A tryptophan on one helix of the target, a hemerythrin-like domain-containing protein from Burkholderiales, is the most distinctive residue of the site studied here. It lies beside a strip of valine, leucine and methionine side chains, bordered by histidines and charged residues. The binder is a helical miniprotein of 65 residues. The structures are computed, and every effect on binding is a model's judgement of a predicted interface, not a measurement.

Target sequence: MMTLSWSDSLTLGVPVLDRMHREFVQRLARVQDADNEHLEPAWRALVEHAAEVFGAEDEWMQATGHAGAASHRSKHHVVLEVMREGLLQAGEGRLLQVREMARQLGSWFVHHVQTLDAALALHLRNTGVDQADSARQVTSSHGPPERILQPVP

Starting binder: MARYKKLGEELIEILKKEIDLKEIILLYALFIAAFSKRDKDVQEYIKEFFKEMRKEYDKIMKEKQ

Backbone model:
Amino acid sequence: MMTLSWSDSLTLGVPVLDRMHREFVQRLARVQDADNEHLEPAWRALVEHAAEVFGAEDEWMQATGHAGAASHRSKHHVVLEVMREGLLQAGEGRLLQVREMARQLGSWFVHHVQTLDAALALHLRNTGVDQADSARQVTSSHGPPERILQPVP
Amino acid sequence: MARYKKLGEELIEILKKEIDLKEIILLYALFIAAFSKRDKDVQEYIKEFFKEMRKEYDKIMKEKQ
Repeated sequence: MMTLSWSDSLTLGVPVLDRMHREFVQRLARVQDADNEHLEPAWRALVEHAAEVFGAEDEWMQATGHAGAASHRSKHHVVLEVMREGLLQAGEGRLLQVREMARQLGSWFVHHVQTLDAALALHLRNTGVDQADSARQVTSSHGPPERILQPVP
Repeated sequence: MARYKKLGEELIEILKKEIDLKEIILLYALFIAAFSKRDKDVQEYIKEFFKEMRKEYDKIMKEKQ
């Protein structure tokens, strides 16, 4: 495949999730296609997007009382910290390490979407209406909700 | 505490509770990709971390009987 591409196996049926996950795949593909000169900025863009995706998912899990929230969030934290280490290594010129991280990240992302994010998507569909009031209370103690309510890219 | 040690401890705690062993293997692979070729101190930690991960993995496989 010329670049990583979106496939139906990654579609969860929640438009905001599918949009964020598609962008993750696109940014990871840009990392995989980047030459050495462009690798660091491509990786940085991926890290920034990953922080947005994981942050939004973590907020939704907290706001809706998802039973798997703590476990799911802890995995996001590990992956994001690994990605931030990759950014430091890119700045140090350790580009082969960054490319290895990108390869492993792709394998992890596909599995993670198909398992934990699939469970989250099901949870959001099945409890979203009844969780609106509970989510509002949790959101006020946590702060404003993330950009999930913004339709702009 | 050094970032890799804190993260390694988080991975051990995840493994203790995790049902999906493929997720753990993939998280471990990411951790190793990030840290396995850093300073000698990091490499020493990775050796001990691997021993502990294997120990917890063996417990889980036994408990899944």

The binder's helix 2 runs past the target's tryptophan, W108, and on toward V82 and M101, while helix 1 lies along the target's S74 to E85. Each mutant is made from the template, meaning the best design so far, and compared with it. All substitutions are in the binder.

The first mutant combines L7Y, D20E and R38H. In helix 1, L7 rests against the target's V78 and E81; in the loops, D20 hydrogen-bonds to the target's H111 and R38 forms a salt bridge with its E85. The mutant ranks far worse and cannot be placed reliably on the target. A bulkier ring, a longer acid and a weakened charge pair could each contribute.

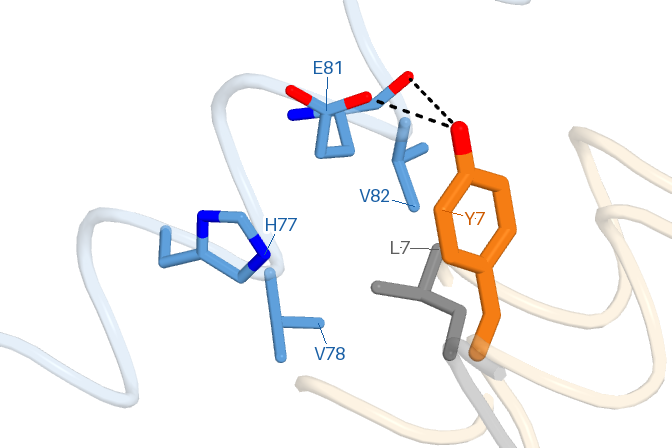
L7Y beside the target's H77, V78, E81 and V82, with the old side chain gray, the new one orange and target residues blue, as in all close-ups. Only one of the repeated predictions is pictured each time, with dashes for its possible hydrogen bonds; the description keeps to bonds found in a majority of the models.

E10T and A34H come next. E10, in helix 1, hydrogen-bonds to the target's H77. A34, in helix 2, sits against the target's V82 and M101, with its backbone bonded to Q89. Predicted affinity decreases sharply, and no dependable binding mode emerges. Threonine may be too short to reach the histidine, and an imidazole ring too large for the alanine's space.

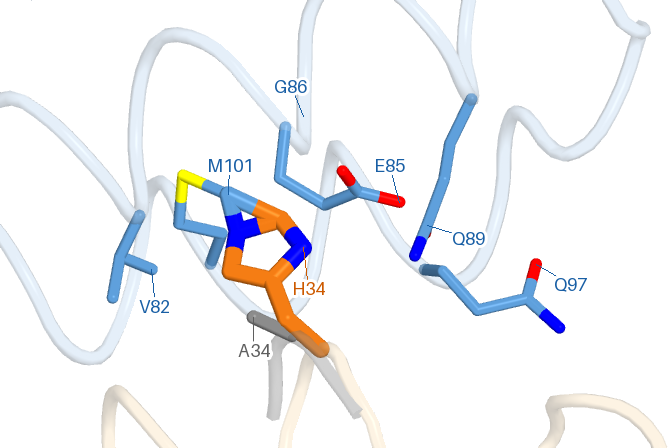
A34H among the target's V82, E85, G86, Q89, Q97 and M101.

Another mutant carries E18D, A29N and S36G. The loop residue E18 pairs with the target's K75, A29 in helix 2 touches the target's Q104, and S36, in a loop, has no lasting contact. This design ranks better and becomes the template, with all three substitutions. D18 keeps the salt bridge and adds a hydrogen bond to the target's S71, N29 still meets Q104, and G36 stays uninvolved. The binder's E23 also gains a salt bridge to the target's K75, while its R3 loses one to E81. The shorter acid may organize this polar patch better, although its effect is not isolated.

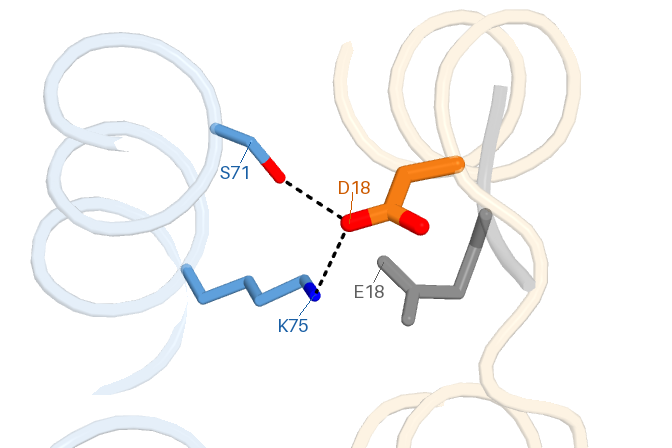
E18D with the target's S71 and K75.

L11H and K37E alter a helix 1 leucine lying on the target's V78 and a loop lysine that touches the target's Q97 and bonds through its backbone to R94. The result is a large predicted loss. H11 still meets V78 and E37 still meets Q97, but the backbone bond disappears. Charge reversal may shift the loop, and polar histidine is probably a poorer partner for valine.

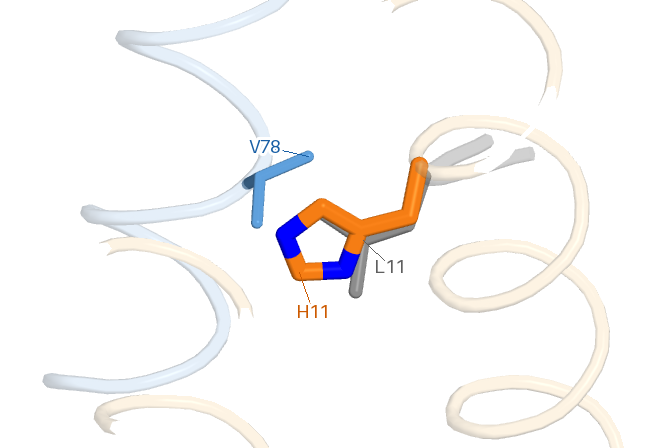
L11H against the target's V78.

K22H, F31M and R38Q are tested together. In helix 2, K22 leans on the target's H111 and F31 only grazes its V82, while R38 pairs with the target's E85 near the like-charged R94. Predicted affinity decreases. H22 gains a hydrogen bond to H111 and M31 remains marginal, but Q38 offers E85 only a neutral hydrogen bond, and the binder's K37 loses its backbone bond to R94. The salt bridge may be worth more than relief from the nearby positive charge.

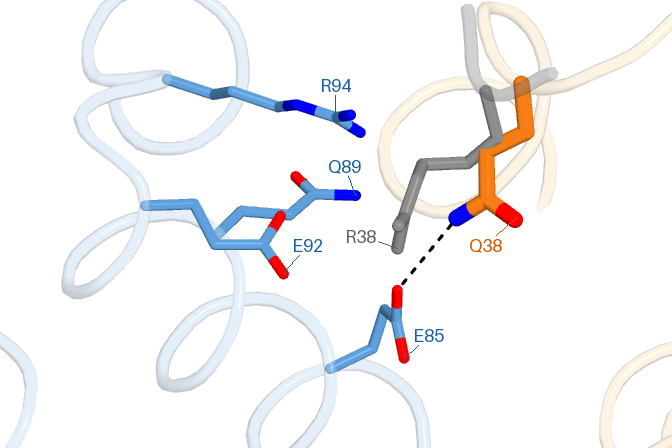
R38Q near the target's E85, Q89, E92 and R94.

A34M, on its own, enlarges the alanine that sits against the target's V82, E85 and M101 and bonds to Q89. The mutant ranks worse. Methionine keeps these partners, but its neighbours rearrange: the binder's L11 and F35 lose the target's V78 and E85, respectively, and L30 exchanges W108 for V79 and M101. The extra bulk probably changes how the helices are seated.

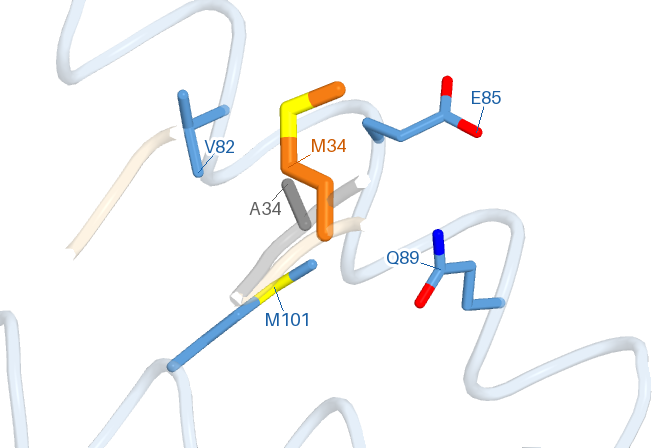
A34M with the target's V82, E85, Q89 and M101.

R3E and L30Q replace a helix 1 arginine that just brushes the target's L88 and a helix 2 leucine nestled among its V82, Q104, L105 and W108. A large predicted loss follows, with no trustworthy placement of the binder. An amide in a largely nonpolar hollow is a plausible cause, though the charge reversal may also matter.

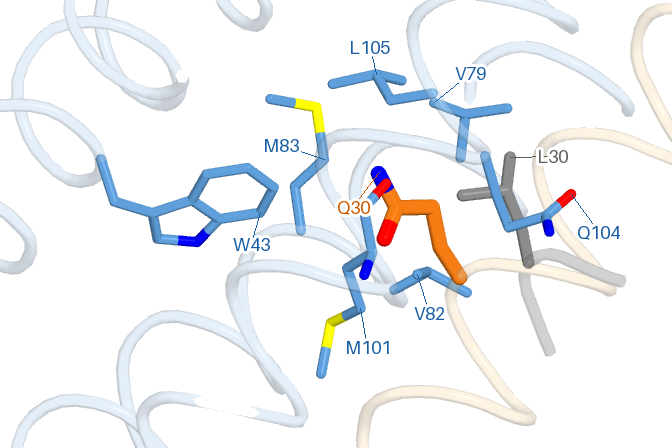
L30Q, laid onto the earlier design's pose, among the target's W43, V79, V82, M83, M101, Q104 and L105.

The next mutant contains L27D, N29I and K37Q. L27, in helix 2, lies against the target's K75 and W108, N29 touches its Q104, and K37 contacts its R94 and Q97. This combination ranks far worse, and the modelled complex is too uncertain to read. Although aspartate could in principle pair with the lysine, burying a charge beside tryptophan is likely costly. The other substitutions cannot be cleared.

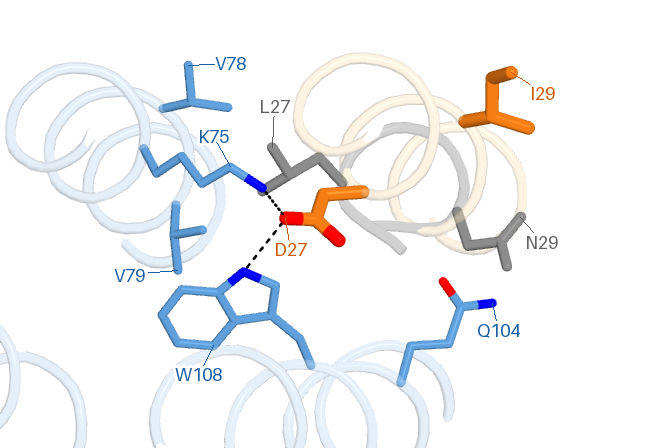
L27D and N29I with the target's K75, V78, V79, Q104 and W108.

I25K and L30F both fall in helix 2, where I25 has no regular target partner and L30 fills the hollow by the target's V82, Q104, L105 and W108. Predicted affinity decreases. K25 makes no steady contact, while F30 reaches the target's V79, M83 and M101 and leaves W108. Farther away, the binder's E10 and D18 lose their hydrogen bonds to the target's H77 and S71. The ring may gain local packing by displacing the rest of the binder, though I25K could affect the fold.

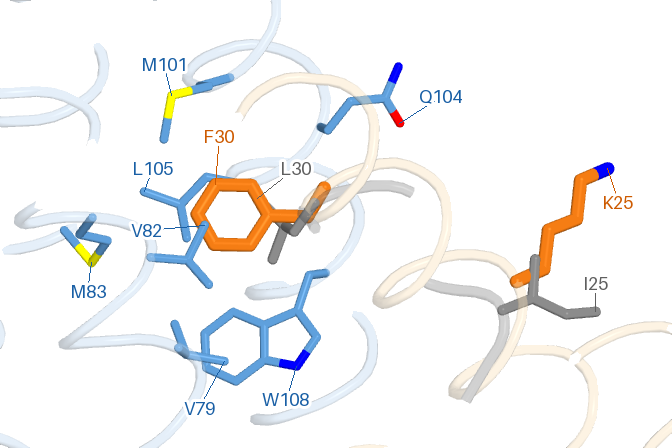
L30F and I25K, shown with the target's V79, V82, M83, M101, Q104, L105 and W108.

L7F, E10K and E23A are then combined. L7 touches the target's V78 and E81, and E10 bonds to its H77. E23, in helix 2, lies against the target's H111, pairs with K75 and hydrogen-bonds to W108 and H112. The predicted loss is large. F7 adds the target's V82 and K10 trades H77 for a salt bridge with E81, but A23 scarcely reaches K75 and H111. The new contacts apparently cannot make up for the lost polar network.

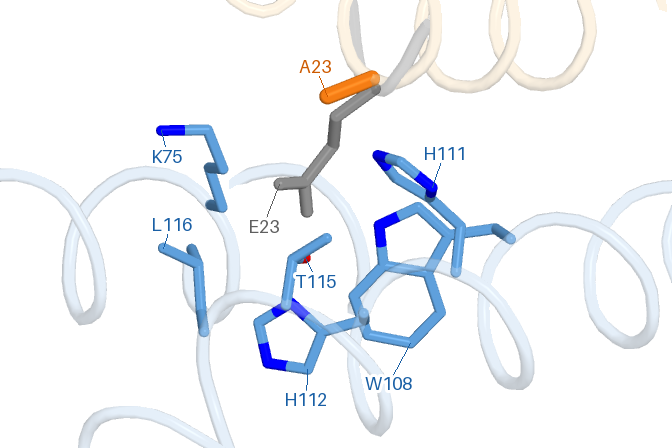
E23A facing the target's K75, W108, H111, H112, T115 and L116.

L30Q is now made alone, again replacing the leucine that meets the target's V82, Q104, L105 and W108. The mutant ranks far worse and finds no convincing position on the target. This substitution therefore suffices for a large predicted loss without R3E. Glutamine is close to leucine in size, so its polarity is the likely problem.

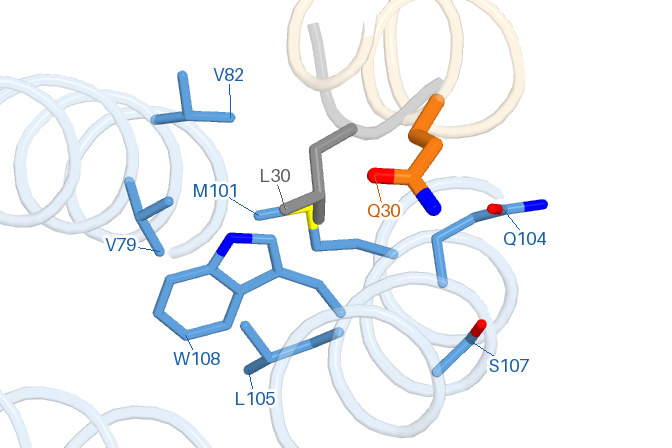
L30Q with the target's V79, V82, M101, Q104, L105, S107 and W108.

F50E changes a helix 3 phenylalanine that has no persistent contact with the target. Predicted affinity increases, and the substitution joins the template. E50 is equally detached, so the contacts do not explain the gain; an effect on the binder's own fold or charge is possible.

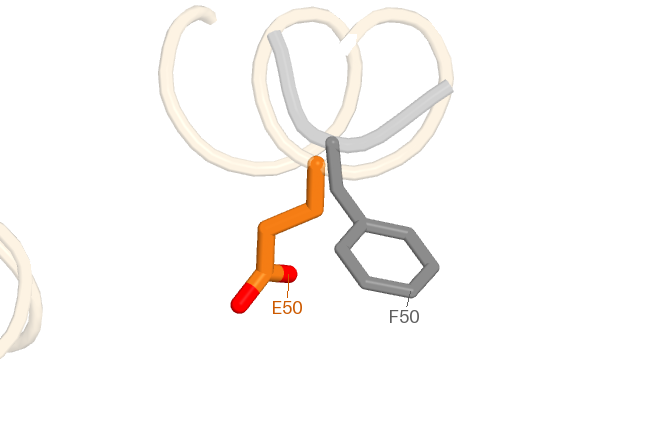
F50E, with no target residue close enough to be drawn.

E10Y, E23Q and F35R replace the glutamate bonded to the target's H77, the glutamate linking its K75, W108 and H112, and a helix 2 phenylalanine resting on its E85. Predicted affinity decreases steeply, and the binder's position becomes uncertain. Glutamine keeps the shape of E23 without its charge, which may weaken that network, but the other changes could be as responsible.

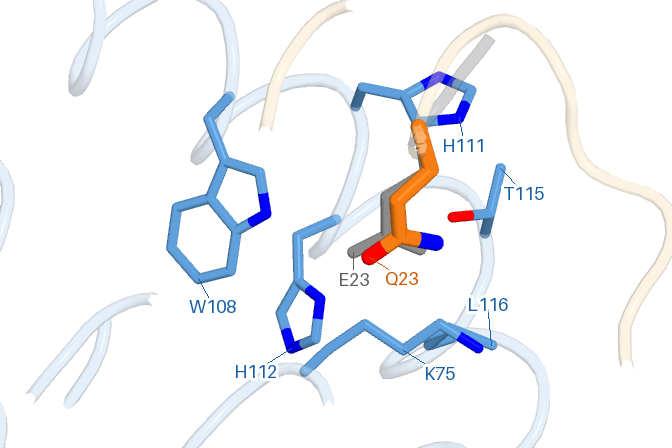
E23Q beside the target's K75, W108, H111, H112, T115 and L116.

E23L, L30K and R38W act on the same polar network, on the leucine in the hollow, and on the arginine that pairs with the target's E85 and touches its Q89. The design ranks far worse, without a credible docked arrangement. Each change looks chemically mismatched: leucine cannot make side-chain hydrogen bonds, lysine brings charge into nonpolar surroundings, and tryptophan cannot form a salt bridge.

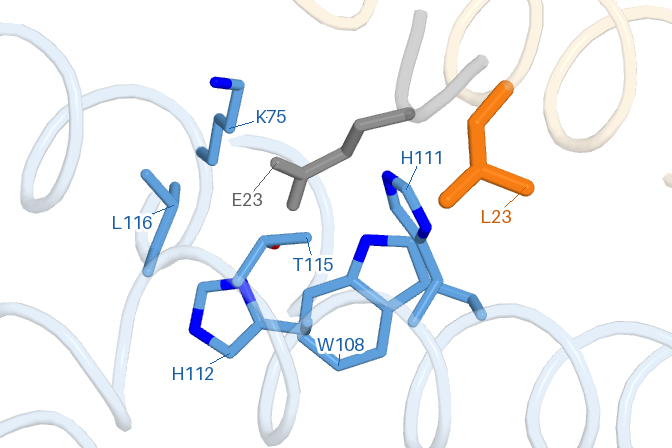
E23L near the target's K75, W108, H111, H112, T115 and L116.

I14S is paired with A34M. I14, in helix 1, covers the target's S74 and K75, and A34 meets its V82, M101 and Q89. The outcome is a large predicted loss. S14 hardly reaches its partners, M34 spreads onto the target's E85 and G86, and the binder's L30 loses the target's V82. A34M alone cost less on an earlier template, suggesting that shrinking residue 14 adds to the damage.

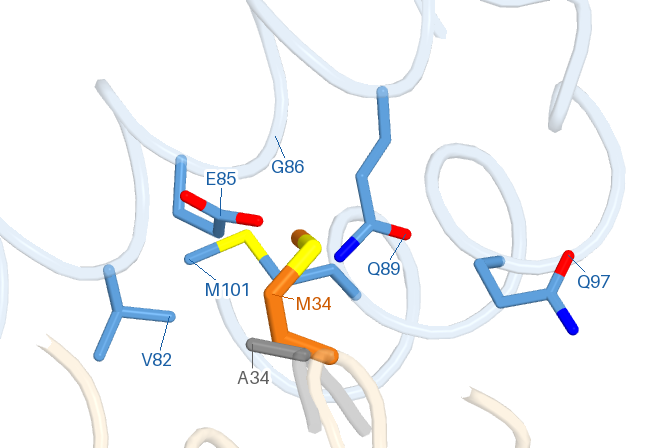
A34M surrounded by the target's V82, E85, G86, Q89, Q97 and M101.

I14M and I24V change that same isoleucine over the target's S74 and K75, and a helix 2 residue with no stable target contact. There is a predicted gain, and both are kept. M14 retains its partners and V24 remains off the interface. The binder's L30 gains the target's V79 and M101, while L11, N29 and E23 lose, respectively, contact with the target's V78, contact with Q104 and the salt bridge to K75. Flexible methionine may let the helices settle better, but the two substitutions are not separated.

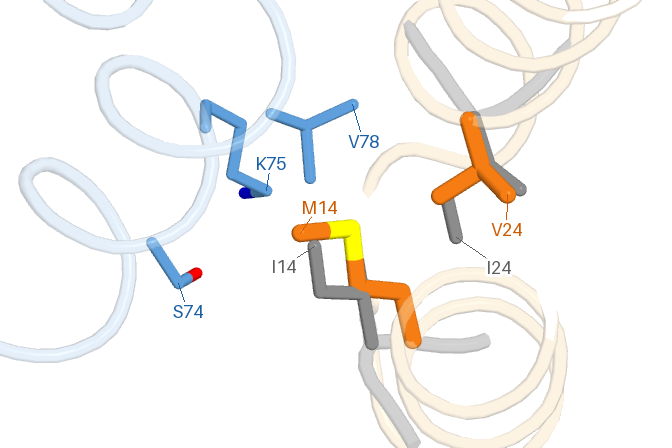
I14M and I24V, shown with the target's S74, K75 and V78.

This mutant is the best overall, carrying I14M, E18D, I24V, A29N, S36G and F50E. It ranks far better than the starting binder, and its interface is predicted with confidence.

Final binder: MARYKKLGEELIEMLKKDIDLKEVILLYNLFIAAFGKRDKDVQEYIKEFEKEMRKEYDKIMKEKQ

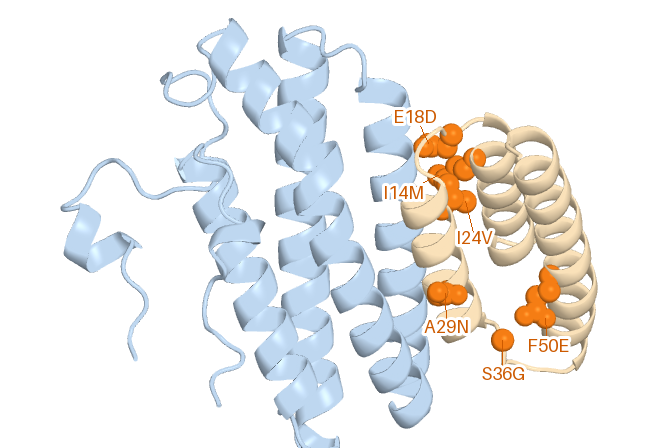
The final complex, with the target pale blue, the binder pale orange and side chains that differ from the start as orange spheres.

For this target, the predictions favor a nonpolar face on helix 2, with leucine at binder position 30 in the hollow by the target's V82 and L105, leucines at 26 and 27 against its W108, and a small alanine at 34. On helix 1, they favor leucine at 7 and a long nonpolar side chain at 14, over the target's S74 and K75.

Around this core, the favored design has aspartate at 18 for the target's S71 and K75, and keeps glutamate at 23 for W108 and H112, glutamate at 10 for H77, aspartate at 20 for H111, lysine at 37 beside R94 and arginine at 38 for E85. These preferences rest on combined substitutions and are less certain. The clearest things to avoid are a polar side chain at 30 and added bulk at 34, and the predictions also caution against charge at 27, a small residue at 14, and new contacts gained at the expense of the polar rim.